Researcher: What surface does this 91-residue minibinder cover on its target, a YbgC/YbaW family acyl-CoA thioester hydrolase from Chthonomonas?

Target: MKGRMPLERGSQTEIRVRYAECDPMGVVHHSNYPIWFEAARSTFCRERGIDYAQMERDGYAMPVLELHCRFIKPAYYEDLVVVRTWPIECRRSLLRMGYEVWRGEELLTEAETLQMLIERASGKPRRFSEALYERFMSPKIV

Starting binder: GKKRSKAVEKILSRLEKEKGYDIVEVEELKGPASPSEAISAVLSKADKDSSVPKPSDGKVVDMPVLVLDPNGAPVPFGDDSEAMVFLLPKR

Predicted starting complex, target first:
Amino acid sequence: MKGRMPLERGSQTEIRVRYAECDPMGVVHHSNYPIWFEAARSTFCRERGIDYAQMERDGYAMPVLELHCRFIKPAYYEDLVVVRTWPIECRRSLLRMGYEVWRGEELLTEAETLQMLIERASGKPRRFSEALYERFMSPKIV
Amino acid sequence: GKKRSKAVEKILSRLEKEKGYDIVEVEELKGPASPSEAISAVLSKADKDSSVPKPSDGKVVDMPVLVLDPNGAPVPFGDDSEAMVFLLPKR
């Protein structure tokens, strides 16, 4: 089974599970998954020239409204996991991203985030420009 | 913690009654915490709460998390931001 990520629309982030991320039995704490997903979004954005810091300097933000995790199997200390992330839907002011955490051929966790593009000063929703939409939704260049 | 707005209470009531979620952990955060740090904090507290479902061998755990400001709006996270983070395991 290959999971749901479309190959050209997603990115992958490798993580070697560290001792500090685990309980005494070597099982990864749930609290680490949002951190891993943020790293995956950062990799995705870098690959597509999406600069969140510049976006904020321009007066915008993309807060996370929702995270839904589906924990299937535990990850363990010293596992090499691959976090896949891809855009599911981008419409109006909303961006839904998908995530999968894999250990080899084993799917460990599925997740989704919902983010909204807003003006920082007012908190009002803003529609994605065509340029920004294309940076999120188009197949990776090169 | 802080008094919840009617907008937040309506959202939570709908999730409990119409979607079958329990509201188990609530964390109120101030300052420049990132969304990931805010959600991480709620999940860390959940590890210590015996009423929160936890993964076990062969069992899938659905764990929705909702992030709102005190008025039920998106949290842009920054120096002045306040966030309420709700952990909503499905029954």

Modeller: It covers an exposed strand edge and the helical patch beside it. The binder's second strand pairs with the target from Leu65 to Phe71, while its second helix lies over target His30, Ser31 and Pro34. All structures and shifts in binding here come from computation, not measurement.

Researcher: Does changing binder lysine 54 to serine and leucine 66 to glutamine strengthen its hold on the target?

Modeller: No, predicted binding gets weaker, so the start remains the current lead. Binder Leu66 rests against target Glu66, whereas glutamine only grazes that residue and target Leu65. Position 54 brushes target His30 either way. Looser packing at 66 may be the cause, but the two changes are not separated.

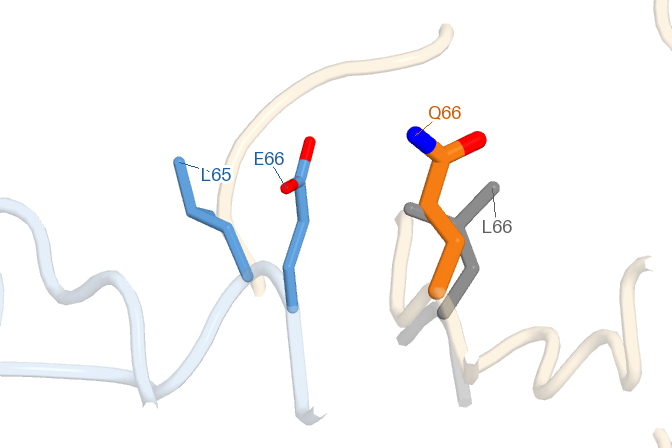
Binder leucine 66 to glutamine beside target Leu65 and Glu66, with the old side chain gray, the new one orange and target residues blue. Only one of the repeated predictions is pictured each time, with dashes for its possible hydrogen bonds; the description keeps to bonds found in a majority of the models.

Researcher: Should proline 55 to leucine with valine 65 to tyrosine be avoided?

Modeller: Yes, predicted binding drops sharply. In the current lead, Pro55 sits against target His30 and Phe71, and Val65 shares a backbone hydrogen bond with target Leu67. The variant cannot be placed reliably, so a loosened loop or crowding by tyrosine is only a guess.

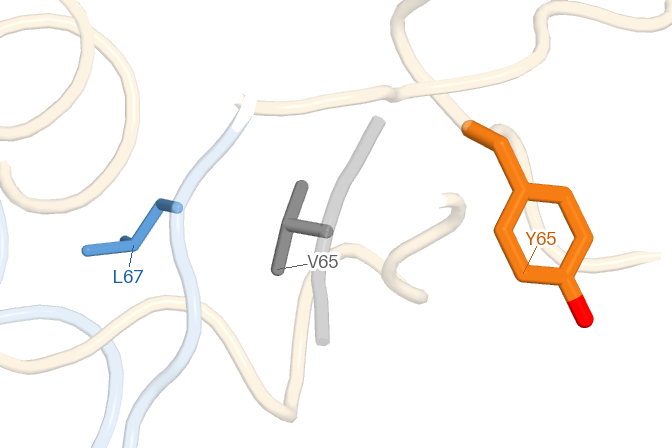
Valine 65 to tyrosine, overlaid on the earlier pose, near target Leu67.

Researcher: Should I prioritize valine 67 to proline when choosing which binders to make?

Modeller: No, deprioritize it; modelled binding falls steeply. Binder Val67 pairs through its backbone with target Leu65, and the variant has no dependable placement. Proline lacks an amide hydrogen and restricts the backbone, which may unsettle the strand in this particular sequence.

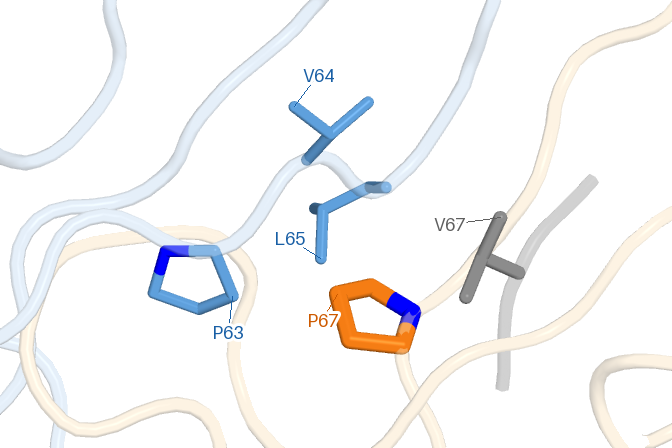
Valine 67 to proline, overlaid on the earlier pose, near target Pro63, Val64 and Leu65.

Researcher: Does proline 64 to leucine together with valine 67 to proline give better affinity than the current lead has?

Modeller: Yes, better predicted affinity, and both changes are carried forward. Binder Leu64 keeps proline's contact with target His68 and adds target Glu66. Binder Pro67 leans on target Leu65 without the old backbone bond. The binder shifts, and its Ser36 trades hydrogen bonds to target Pro34 and Glu38 for one to the backbone of target Ser31. Since Pro67 alone fares badly, leucine makes the difference here, perhaps by letting the strand settle differently.

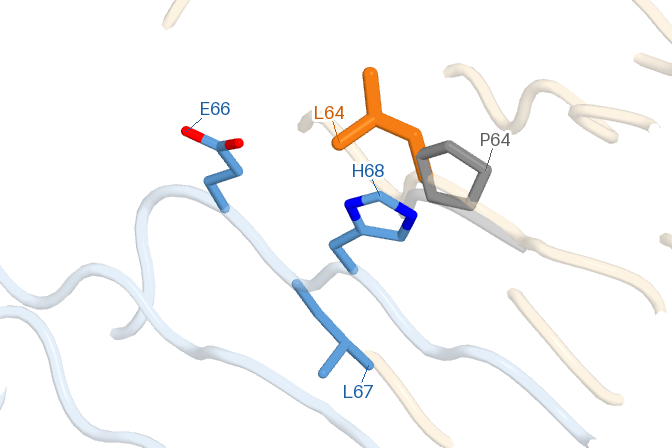
Proline 64 to leucine beside target Glu66, Leu67 and His68.

Researcher: What is the expected affinity change for valine 60 to tryptophan?

Modeller: A large predicted decrease. Binder Val60, in a loop, nestles against target Arg70 and Ile72. With tryptophan, no trustworthy arrangement emerges; its double ring may be too bulky for that spot.

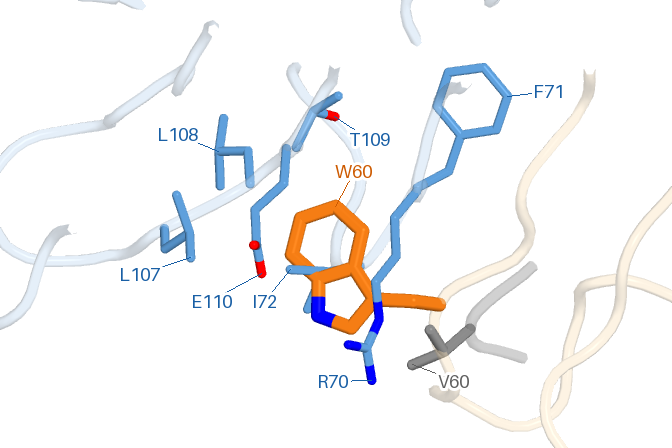
Valine 60 to tryptophan, overlaid on the earlier pose, near target Arg70 to Ile72 and Leu107 to Glu110.

Researcher: What does isoleucine 39 to valine do to the strength of the complex?

Modeller: Nothing notable in the prediction, so isoleucine stays. From the binder's second helix, Ile39 meets target His30, Ser31 and Pro34. Valine loses Pro34 but apparently keeps enough nonpolar surface against the others.

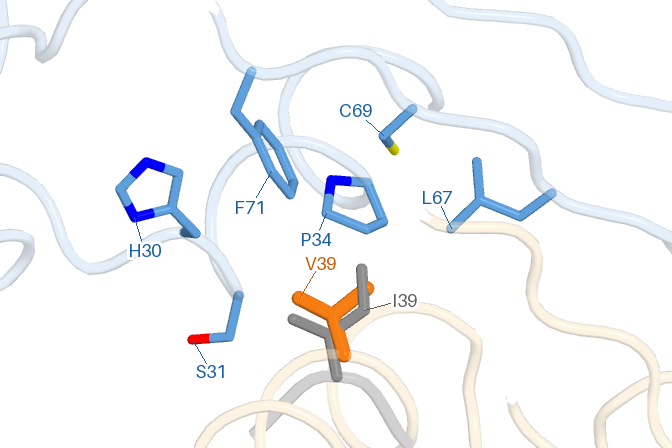
Isoleucine 39 to valine among target residues including His30, Ser31 and Pro34.

Researcher: Does proline 89 to lysine tighten the binder's grip?

Modeller: Yes, it greatly strengthens predicted binding, and this becomes the current lead. Position 89, in the binder's third strand, has no steady target contact before or after. Elsewhere, binder Ile39 gains target Leu67 and binder Ser36 loses target Ile35. These contacts hardly explain the gain; removing proline may let the strand form more regularly.

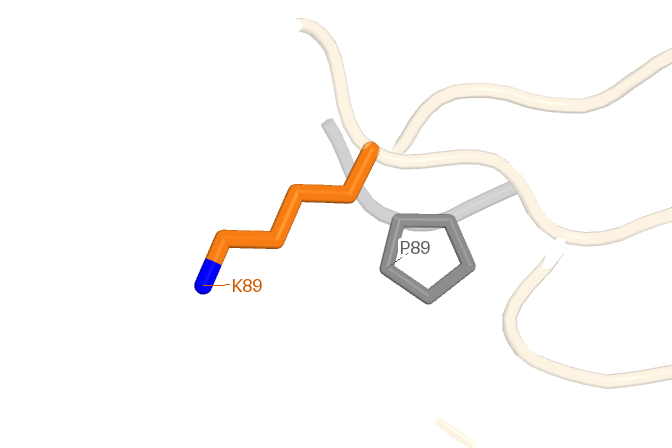
Proline 89 to lysine, with no target residue near enough to draw.

Researcher: Should I avoid aspartate 47 to serine combined with proline 76 to serine?

Modeller: Yes, computed binding drops. Binder Pro76, in a loop, covers target Pro63, Leu65 and Met116, while serine reaches only Pro63. Helix position 47 makes no lasting contact in either design. A small polar group probably suits that hydrophobic patch less well, though this step does not isolate it.

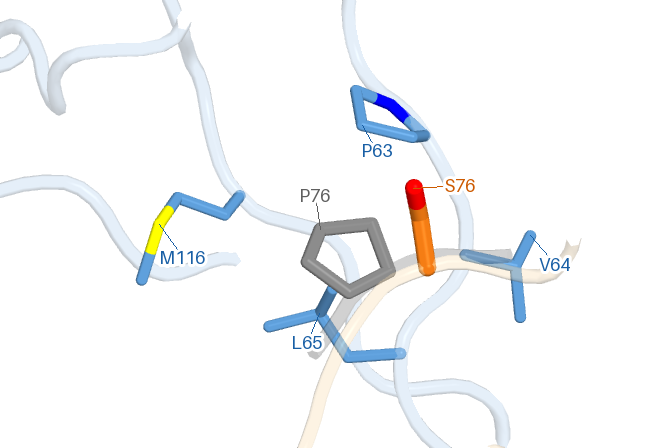
Proline 76 to serine beside target Pro63, Val64, Leu65 and Met116.

Researcher: Does leucine 64 to aspartate deserve priority?

Modeller: No, predicted binding falls a long way. Binder Leu64 lies across target Glu66 and His68; aspartate keeps only His68. The binder also shifts, and its Tyr21 leaves target His68. Repulsion between aspartate and target Glu66 is a plausible cause.

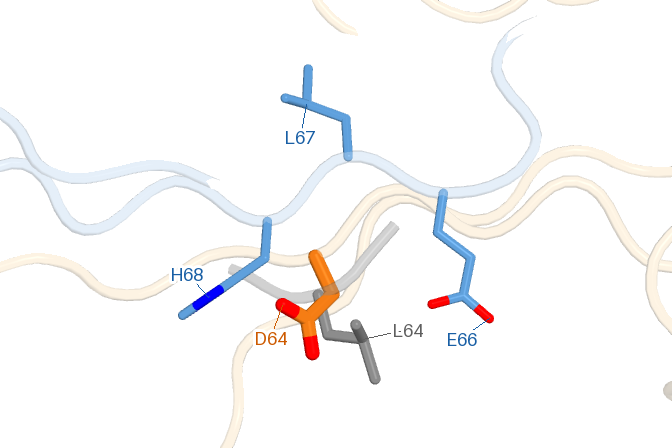
Leucine 64 to aspartate beside target Glu66, Leu67 and His68.

Researcher: Does aspartate 22 to glutamate improve on the current lead's affinity?

Modeller: No, predicted affinity is about equal, and the change is not kept. Neither residue, in the binder's first strand, steadily touches the target, and the charge is conserved. A few contacts rearrange elsewhere with no evident net effect.

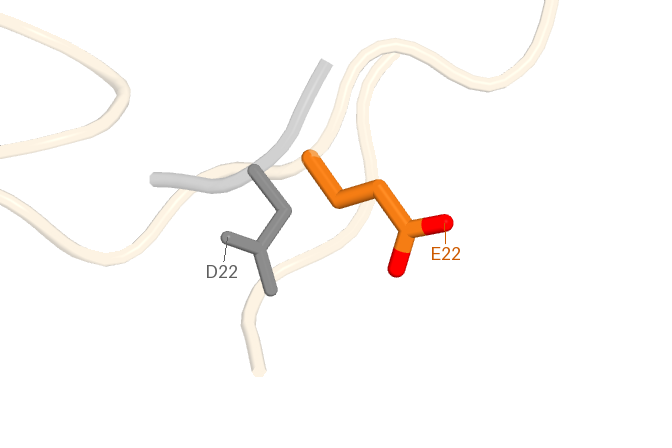
Aspartate 22 to glutamate, with no target residue near enough to draw.

Researcher: What affinity change is expected from leucine 64 to phenylalanine?

Modeller: None to speak of is predicted, so leucine stays. The ring meets target Glu66 and His68 just as leucine does. Taken with the aspartate result, this suggests a preference for a sizeable nonpolar side chain, whether aliphatic or aromatic.

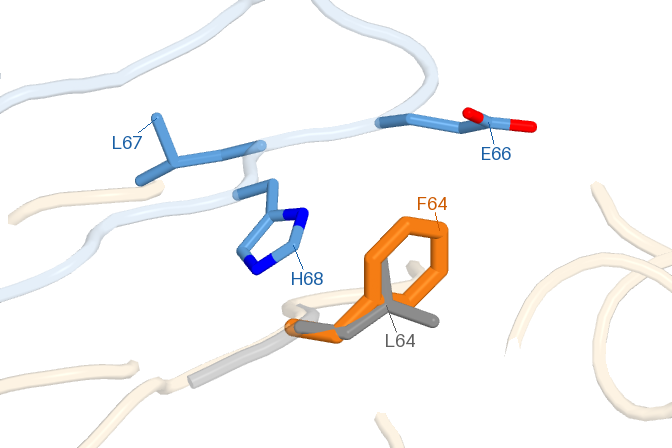
Leucine 64 to phenylalanine beside target Glu66, Leu67 and His68.

Researcher: What do tyrosine 21 to histidine and methionine 63 to asparagine together do to the complex?

Modeller: They weaken it greatly in the prediction. Binder Tyr21 touches target His68, and histidine gives that up. Binder Asn63 keeps methionine's backbone pairing with target Cys69 and adds a hydrogen bond there, but loses target Phe71. Either loss could matter, and the added bond apparently does not compensate.

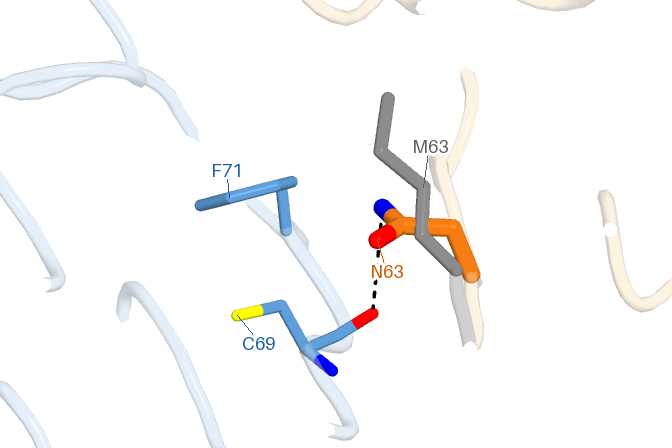
Methionine 63 to asparagine beside target Cys69 and Phe71.

Researcher: Does isoleucine 39 to serine strengthen the hold on the target?

Modeller: No, modelled binding gets much weaker. Binder Ile39 now spans target His30, Ser31, Pro34 and Leu67, and serine retains only Pro34. Binder Pro35 and Ser36 also come away from that proline. Since valine is tolerated in an earlier step, the position seems to need hydrophobic bulk more than isoleucine specifically.

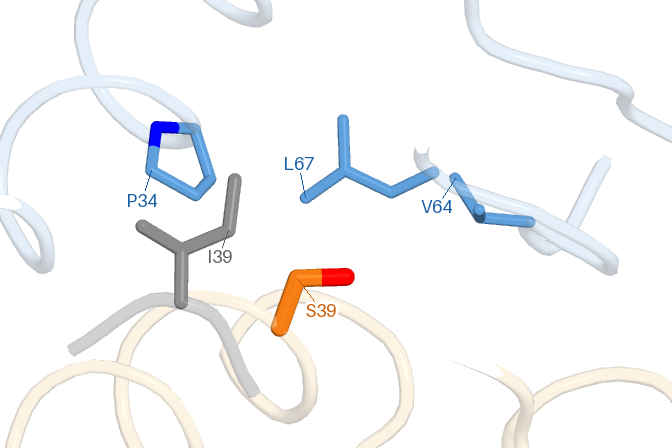
Isoleucine 39 to serine, with the old binder overlaid on the new pose, near target Pro34, Val64 and Leu67.

Researcher: Should serine 36 to alanine be avoided?

Modeller: Not necessarily; it is predicted to be neutral, though it is not kept. Alanine gives up the hydrogen bond to the backbone of target Ser31, stays against target Pro34 and adds target Ile35. The new nonpolar contact may offset the lost bond.

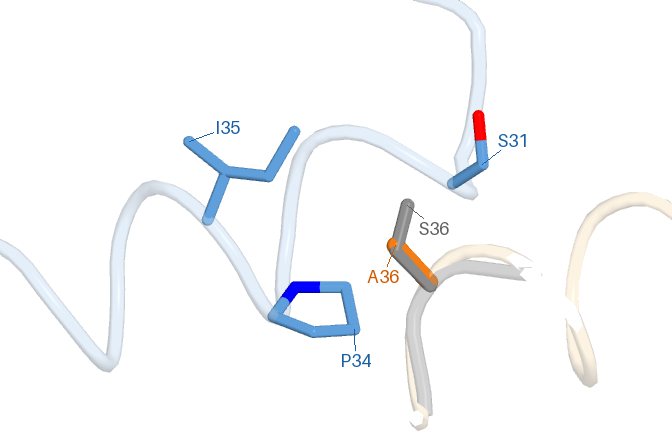
Serine 36 to alanine beside target Ser31, Pro34 and Ile35.

Researcher: Should I prioritize valine 65 to isoleucine?

Modeller: There is no particular reason to; computed binding is about unchanged, and valine stays. Both residues bond to the backbone of target Leu67 and rest against that residue. Both are also beta-branched and suit strands, which probably makes them interchangeable here.

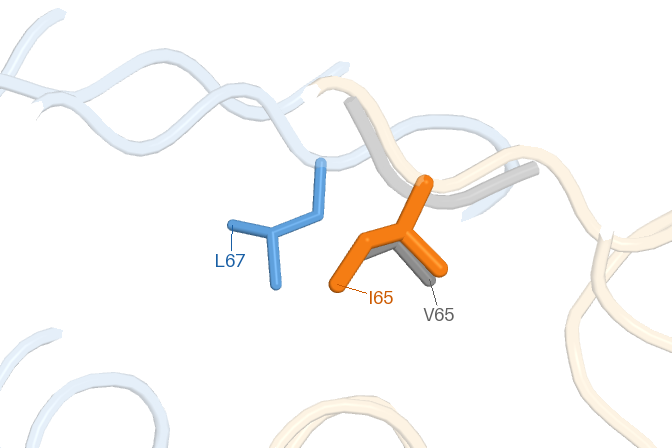
Valine 65 to isoleucine beside target Leu67.

Researcher: Does proline 67 to phenylalanine give better affinity than the current lead has?

Modeller: Yes, better predicted affinity, and it becomes the current lead. Binder Pro67 touches only target Leu65, while phenylalanine also reaches target Val64. Covering more of this hydrophobic surface may outweigh the contacts lost by the binder's helix, including that of its Pro35 with target Val64.

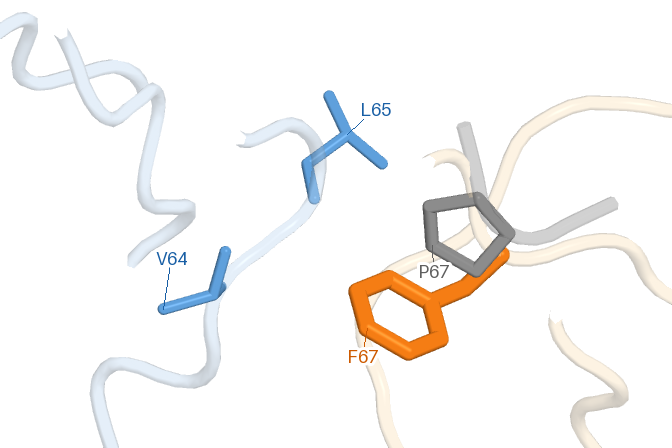
Proline 67 to phenylalanine beside target Val64 and Leu65.

Researcher: What is the expected affinity change for leucine 88 to threonine?

Modeller: A large computed decrease. Binder Leu88, in the third strand, only skims target His68, and threonine makes no steady contact. Binder Ser36 also loses its hydrogen bond to target Ser31. So slight a direct contact explains little; leucine may instead support the binder's own fold.

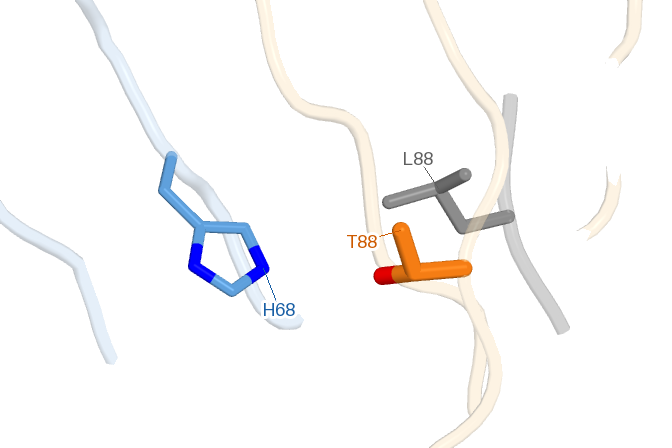
Leucine 88 to threonine near target His68.

Researcher: Which design comes out best overall?

Modeller: The one carrying proline 64 to leucine, proline 89 to lysine and, by way of proline, valine 67 to phenylalanine. It is predicted to bind far better than the start, and its interface is modelled with confidence.

Final binder: GKKRSKAVEKILSRLEKEKGYDIVEVEELKGPASPSEAISAVLSKADKDSSVPKPSDGKVVDMLVLFLDPNGAPVPFGDDSEAMVFLLKKR

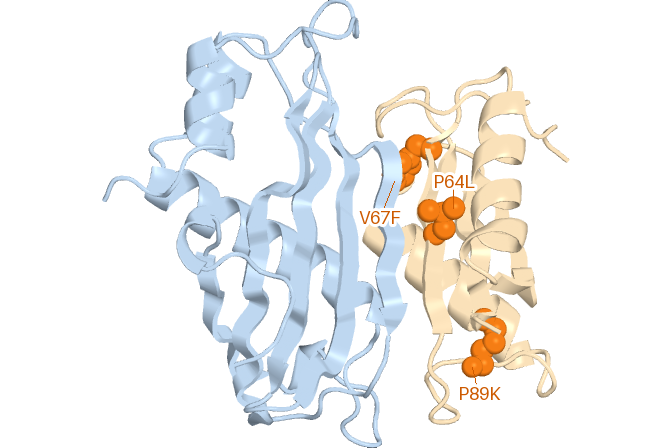
The whole final complex, with the target pale blue, the binder pale orange and side chains that differ from the start as orange spheres.

Researcher: So what does this target want from a binder?

Modeller: The predictions favor backbone pairing along its strand edge, with binder Val61, Met63 and Val65 bonded to target Phe71, Cys69 and Leu67, and binder Phe77 to target Val64. Around that they favor nonpolar side chains: leucine or phenylalanine at binder position 64, valine or isoleucine at 65, and phenylalanine at 67 over target Val64 and Leu65. On the binder's helix, isoleucine or valine at 39 suits target His30 and Ser31, while 36 accepts serine or alanine. In the third strand they favor Leu88 and lysine over proline at 89, despite little direct contact.

They disfavor aspartate at binder position 64, serine at 39, tryptophan at 60, threonine at 88, and proline at 67 while 64 is also proline. Less certainly, because those changes come in pairs, they favor keeping binder Tyr21, Pro55, Met63, Leu66 and Pro76, and avoiding tyrosine at 65.